Fitting a minibinder to a Brevibacterium excisionase-family protein

A surface that mixes oily side chains with charges and exposed backbone poses a double problem: a binder has to cover the nonpolar parts without stranding polar groups away from water. Such a site, made of helices and loops, lay on this target, an excisionase-family DNA binding domain-containing protein from Brevibacterium. All complexes were modeled, and the binding outcomes were predicted from them rather than measured.

Target sequence: MNTTKEAQEPLTLSSQEAAAMIPMGINQFRAAVRRGEIPHVKLGTKIRIPRRRFLDFINGEEES

Starting binder: SSEEELRTLLRLVRRQVRAFADDGSLRRRFLEVRRDLEAGAGDPRRAAEIALRKVERIIREAPEPSVRVYVFLRQLQELVASS

Backbone model:
């Protein structure tokens, strides 16, 4: 199973992409973003999830 | 390795217990999960299976489980799925 992986890691994720990484429904995930439980940035009316910060958050390594 | 994953789970559950300082019911339930994981150091996959069932019940019974509970569930699922 040594398939070469050529995908570049994006700097941000959509809410849908980020929600797929945890066992949480997309509607629950979006509500959690609105509650401020999930690191995010606003770009106009759109919400983007910073990939590195999100991975640190879900892996339990986000702070000192 | 399964041992590294268990250490990660223990770090996460300890953080989760601290996050529930103001909710004694959830805090107590996660203390049970922590004890199960600590008791299962010799068989981390088995310990994760036991913990998984308890966390799934917490999610079912909680009105709005925090994101950190779902994050912890993900780590349990990954450990159970690993060989």
């Amino acid at each position: 199973m040594n398939t070469t992986k050529e995908a570049q890691e994006p700097l941000t994720l959509s809410s849908q992409e980020a929600a797929a990484m945890i066992p949480m429904g997309i509607n629950q995930f979006r509500a959690a973003v609105r509650r401020g439980e999930i690191p995010h940035v606003k770009l106009g009316t759109k919400i983007r999830i910073p990939r590195r910060r999100f991975l640190d958050f879900i892996n339990g390594e986000e702070e000192s | 390795s399964s041992e590294e994953e268990l250490r990660t789970l223990l770090r996460l559950v300890r953080r989760q217990v601290r996050a529930f300082a103001d909710d004694g019911s959830l805090r107590r339930r996660f203390l049970e999960v922590r004890r199960d994981l600590e008791a299962g150091a010799g068989d981390p996959r088995r310990a994760a299976e036991i913990a998984l069932r308890k966390v799934e019940r917490i999610i079912r019974e909680a009105p709005e489980p925090s994101v950190r509970v779902y994050v912890f569930l993900r780590q349990l699922q990954e450990l159970v799925a690993s060989s």

The starting binder used mainly helix 4, where V67, R68, Y70, V71, L73 and R74 met the target. From helix 1, L12 and R15 reached target G60. Each step mutated the current lead, meaning the best design so far, and was judged against it. Residues below belong to the binder unless marked as the target's.

Introducing L73F and Q75F gave looser predicted binding. On helix 4, L73 had rested against target P23, while Q75 had grazed target I58 and N59. Two aromatic rings may have been too bulky here, but the variant could not be placed reliably on the target.

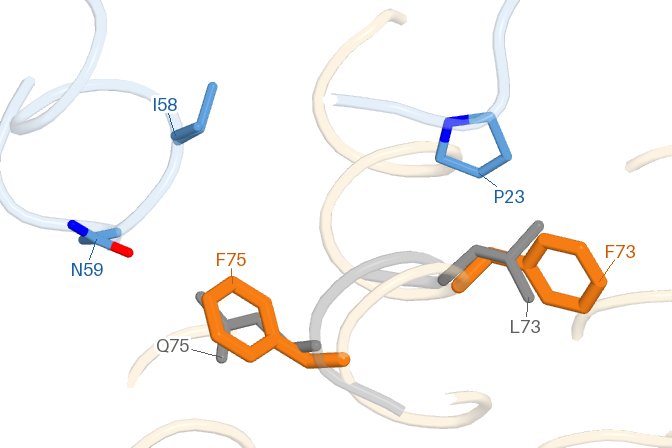
L73F and Q75F near target P23, I58 and N59, with old side chains gray, new ones orange and target residues blue. These views use one predicted model apiece and draw its polar contacts as dashes; the text goes by what most predictions agree on, which may be fewer bonds.

With L73I and Q77H installed, the binder was predicted to be far inferior. Both original residues had bordered target P23, Q77 only lightly. Isoleucine branches nearer the backbone than leucine and suits helices less well, a possible cost, though no dependable complex emerged to check.

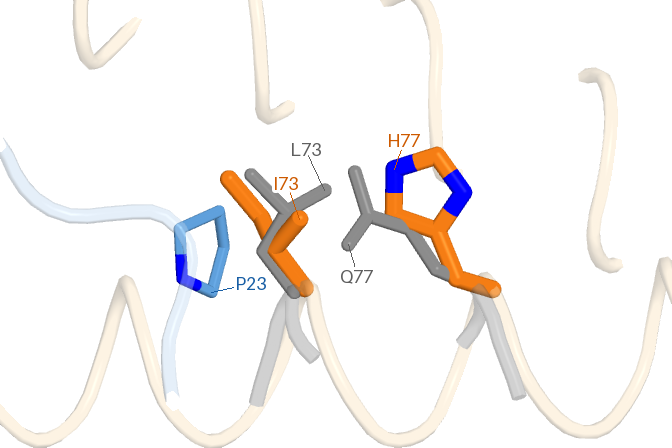
L73I and Q77H beside target P23.

Introducing R11Y and R74Y decreased the computed affinity. R11, on helix 1, had only skimmed the target, but R74 had lain against target I22 and P23 and hydrogen-bonded to target N59 and the I58 backbone. A rigid ring might not reproduce that fit, although the new contacts were uncertain.

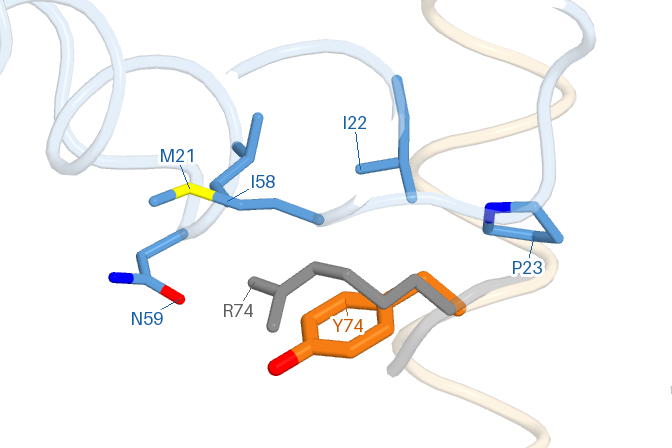
R74Y among target M21, I22, P23, I58 and N59.

When E64N went in, predicted binding held steady. This loop residue brushed target R35 as either acid or amide, suggesting that its charge contributed little in the starting design, which remained the current lead.

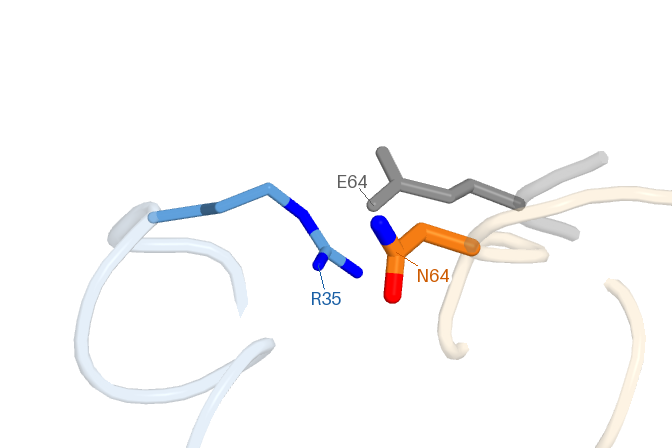
E64N beside target R35.

Carrying R11E and P65Y, the binder was modeled as inferior. R11 had been at the fringe of target N59 and G60, and loop residue P65 at the fringe of target R35. Charge reversal or a more flexible loop could have hurt, but no trustworthy structure distinguished them.

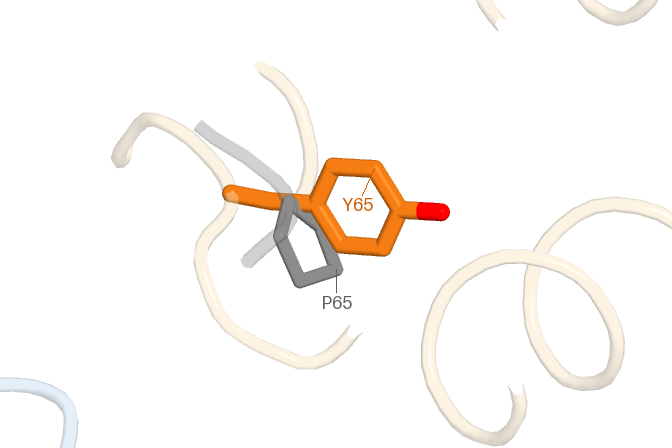
P65Y, with no target residue near enough to draw.

Introducing R68Q and E78R increased the predicted affinity. On helix 4, Q68 largely gave up the arginine's contact with target F57, while R78 hydrogen-bonded to target N59 where glutamate had lacked a steady partner. Y70 took over contact with target I22 from R74, and Q75 gained a hydrogen bond to the target I58 backbone. Arginine's reach plausibly helped, but neither mutation was tested alone. Both were carried forward in the current lead.

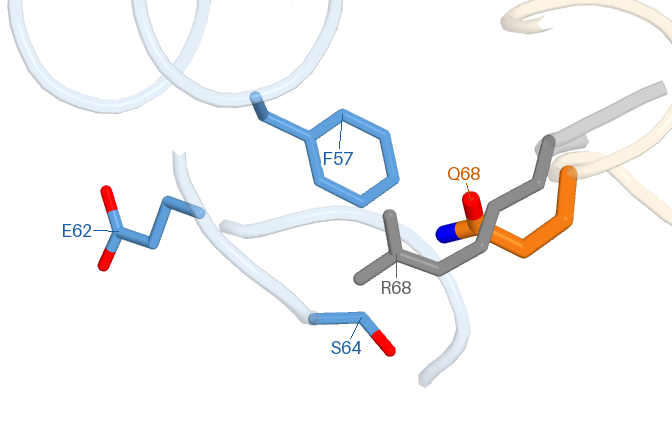
R68Q with target F57, E62 and S64.

Adding L12P and E64V gave much looser predicted binding. Position 12 lost its contact with target G60, Y70 left target I22, and V64 merely grazed target R35. Proline lacks the backbone NH that a helix uses for hydrogen bonding, so it may have distorted helix 1.

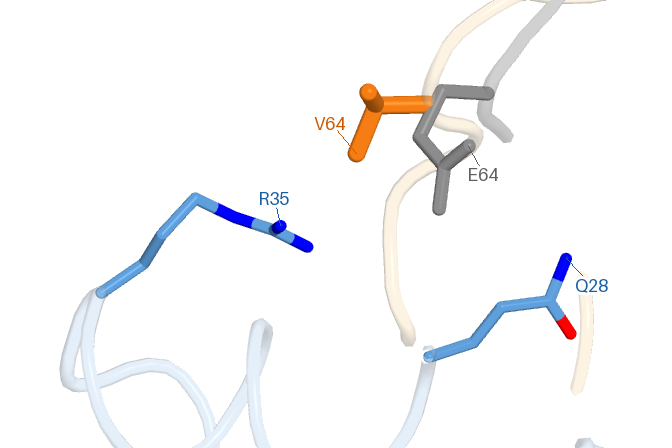
E64V with target Q28 and R35.

With R74E and Q75K installed, the binder was computed to be far inferior. R74 had hydrogen-bonded to target N59 and the backbone of target M21 and I58, sharing that last partner with Q75. Glutamate cannot donate to backbone carbonyls and probably suited this spot poorly, though the variant's placement was unresolved.

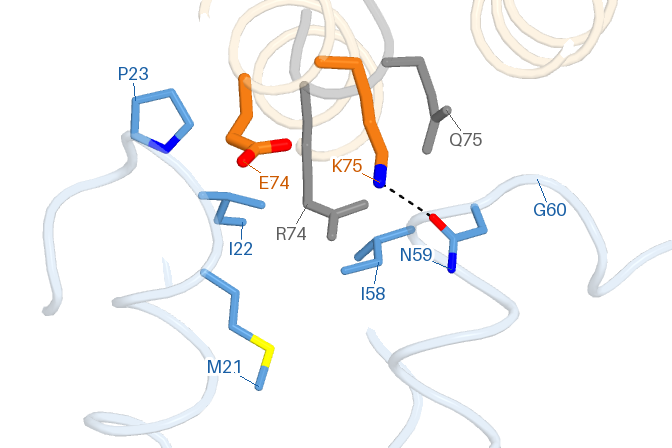
R74E and Q75K among target M21, I22, P23, I58, N59 and G60.

Introducing R11Q and Q75L left the predicted affinity about unchanged. Position 11 lost a faint contact with target G60. L75 still leaned on target N59 but could not hydrogen-bond to target I58, so that bond appeared dispensable or compensated. Neither mutation was kept.

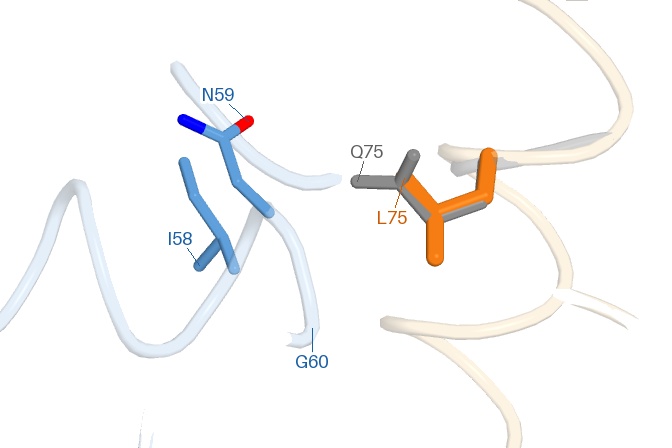
Q75L beside target I58, N59 and G60.

When E4S and T8E entered helix 1, modeled binding loosened. Position 4 had no lasting target contact either way, and position 8 still just brushed target N59. Y70 lost contact with target I22, but the local contacts offered no explanation.

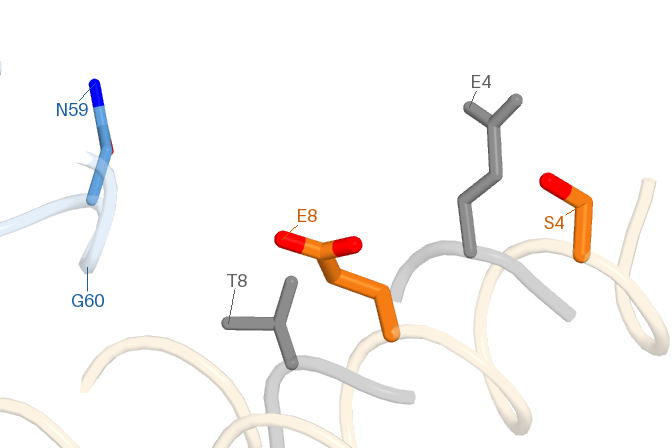
E4S and T8E with target N59 and G60.

With Y70L alone, the binder was predicted to be far inferior. Tyrosine had spread its ring over target I22, P23 and M24 while hydrogen-bonding to target Q28. The leucine variant found no reliable binding arrangement, suggesting that the broad ring, its hydroxyl or both mattered.

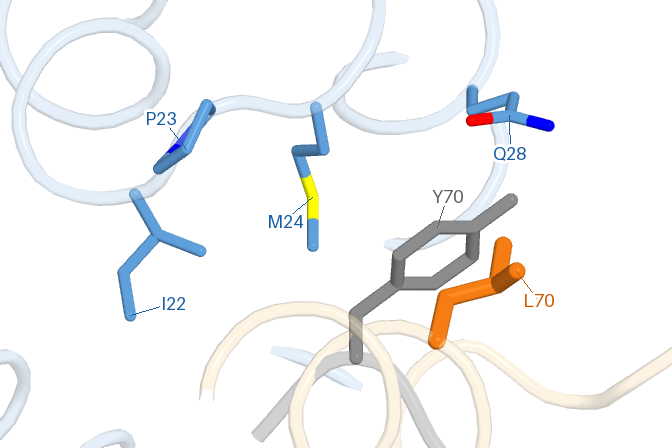
Y70L among target I22, P23, M24 and Q28.

Introducing Y70F and R74A sharply decreased the computed affinity. F70 stayed on target P23 and M24 but lost target I22 and the bond to target Q28. A74 touched target I22 and retained none of arginine's hydrogen bonds. The cost could not be divided between the missing hydroxyl and the shortened side chain.

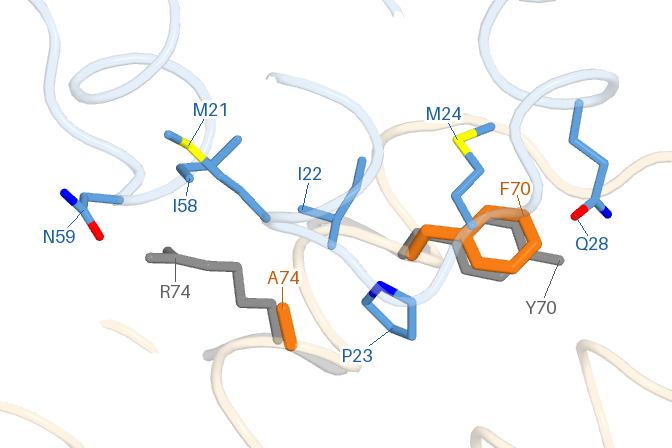
Y70F and R74A with target residues including I22, P23, M24, Q28 and I58.

Adding G24P and R74L gave tighter predicted binding. L74 surrendered arginine's hydrogen bonds yet stayed against target P23 and I58, suggesting that nonpolar packing could suffice there. Position 24, in helix 2, had no steady target contact as either residue, though proline might have stiffened the binder. The pair shared the credit and joined the current lead.

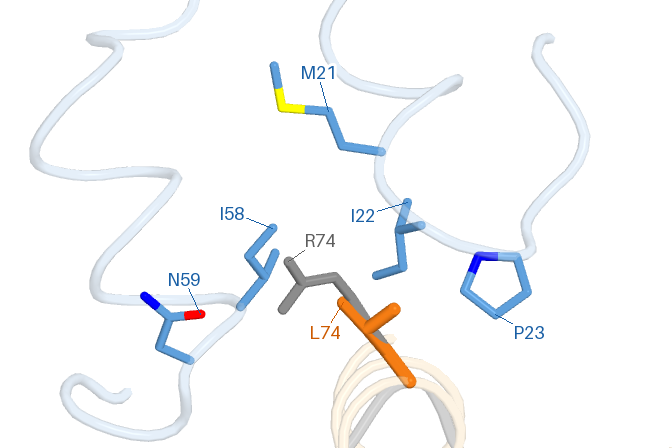
R74L among target M21, I22, P23, I58 and N59.

With S66H and R78T installed, the binder was modeled as far inferior. Loop residue H66 made fuller contact with target E37 than serine had, but T78 lost the hydrogen bond to target N59. Q75 also stopped packing against target N59, and Y70 against target I22. Threonine may have been too short to secure this end of the interface.

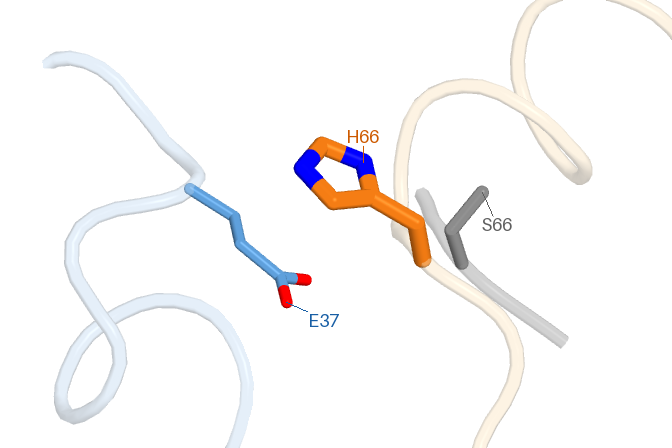
S66H beside target E37.

Introducing T8S and S66V greatly decreased the predicted affinity. Position 8 lost a glancing contact with target N59, and position 66 still grazed target E37, changes too small to explain the result. Serine can cap the start of a helix, so losing it just before helix 4 might have hurt both here and in the preceding step.

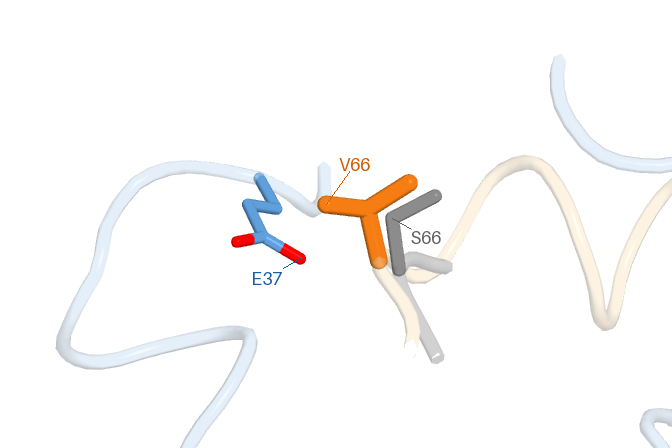
S66V beside target E37.

When F20S went in, predicted binding tightened, and the mutation was kept in the current lead. Neither side chain at this helix 1 position engaged the target consistently. The contacts therefore did not explain the gain, which may have arisen within the binder's own fold.

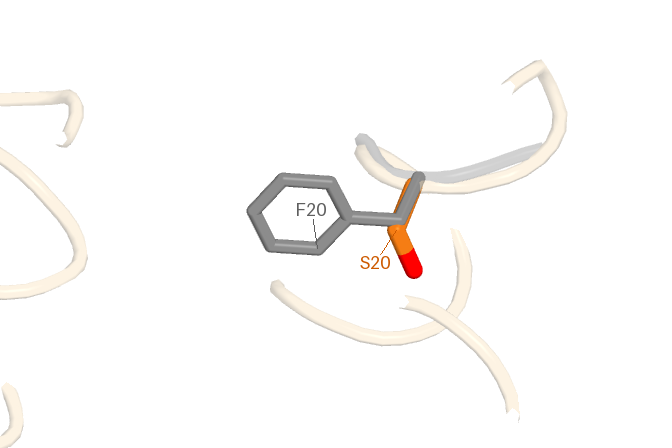
F20S, with no target residue near enough to draw.

With V67I installed, the binder was computed to be inferior. Isoleucine kept valine's contacts with target M24, E37, I38 and F57, including the backbone hydrogen bond, and added target I22. Q68 and V71 settled against target F57, but Y70 lost target I22 and R15 lost its salt bridge to target E63. The extra carbon may have shifted an already snug fit.

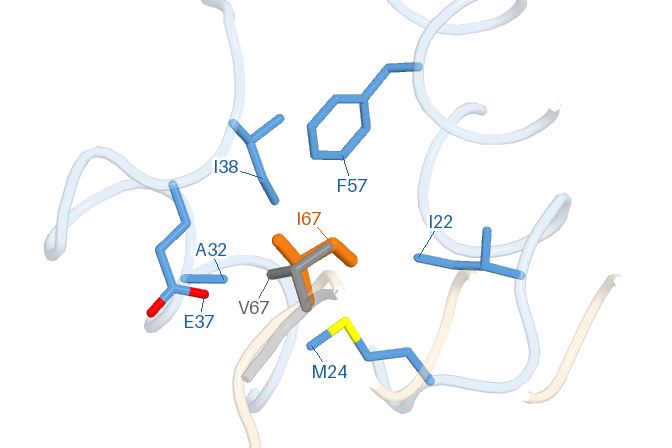
V67I among target I22, M24, A32, E37, I38 and F57.

Introducing L74S strongly decreased the predicted affinity. Serine still met target P23 but no longer reached target I58, and Y70 slipped off target I22. This single mutation supported the inference that leucine's nonpolar bulk helped to span the site.

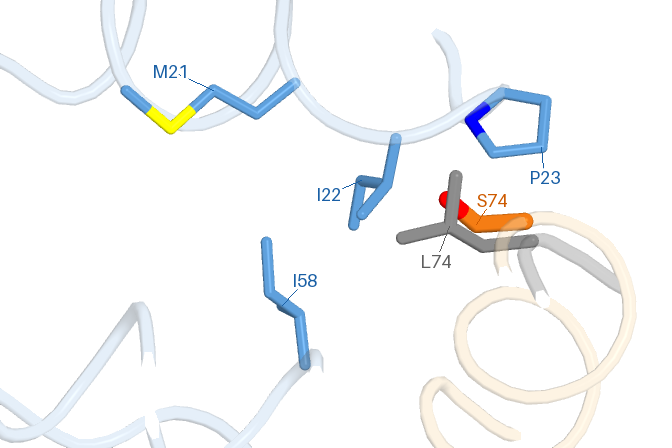
L74S among target M21, I22, P23 and I58.

The best design overall carried F20S, G24P, R68Q, R74L and E78R. It was predicted to bind far better than the start, with a confidently modeled interface.

Final binder: SSEEELRTLLRLVRRQVRASADDPSLRRRFLEVRRDLEAGAGDPRRAAEIALRKVERIIREAPEPSVQVYVFLLQLQRLVASS

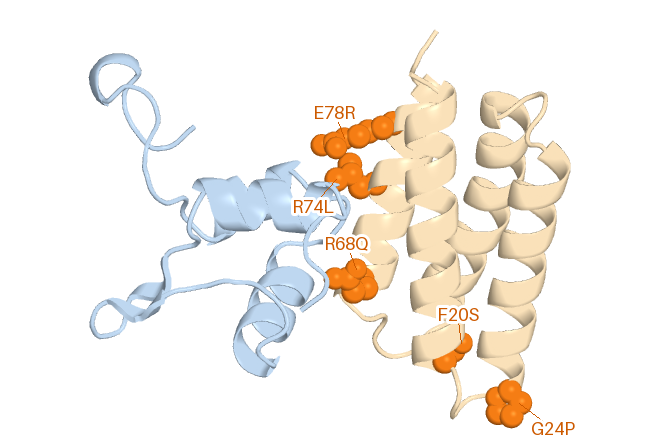
The final complex, with the target pale blue, the binder pale orange and side chains that differ from the start as orange spheres.

Overall, the predictions favored a closely fitted nonpolar face on helix 4. Position 67 preferred valine to isoleucine against target M24, I38 and F57, while V71 covered target I58 and L73 covered target P23. Position 70 favored tyrosine, with its ring on target I22, P23 and M24 and a hydrogen bond to target Q28. Position 74 accepted arginine, but the best design used leucine to bridge target P23 and I58.

Around that face, the favored design placed long polar side chains. R78 hydrogen-bonded to target N59, and Q75 and R11 to the target backbone, although those two could be replaced together at little predicted cost. R15 and R18 formed salt bridges with target E63, as E64 did with target R35. Away from the interface, serine was favored over phenylalanine at position 20.

The predictions argued most directly against isoleucine at 67, leucine at 70 and serine at 74. Paired mutations also cautioned, less conclusively, against alanine, glutamate or tyrosine at 74, proline within helix 1, and replacing S66, L73 or R78.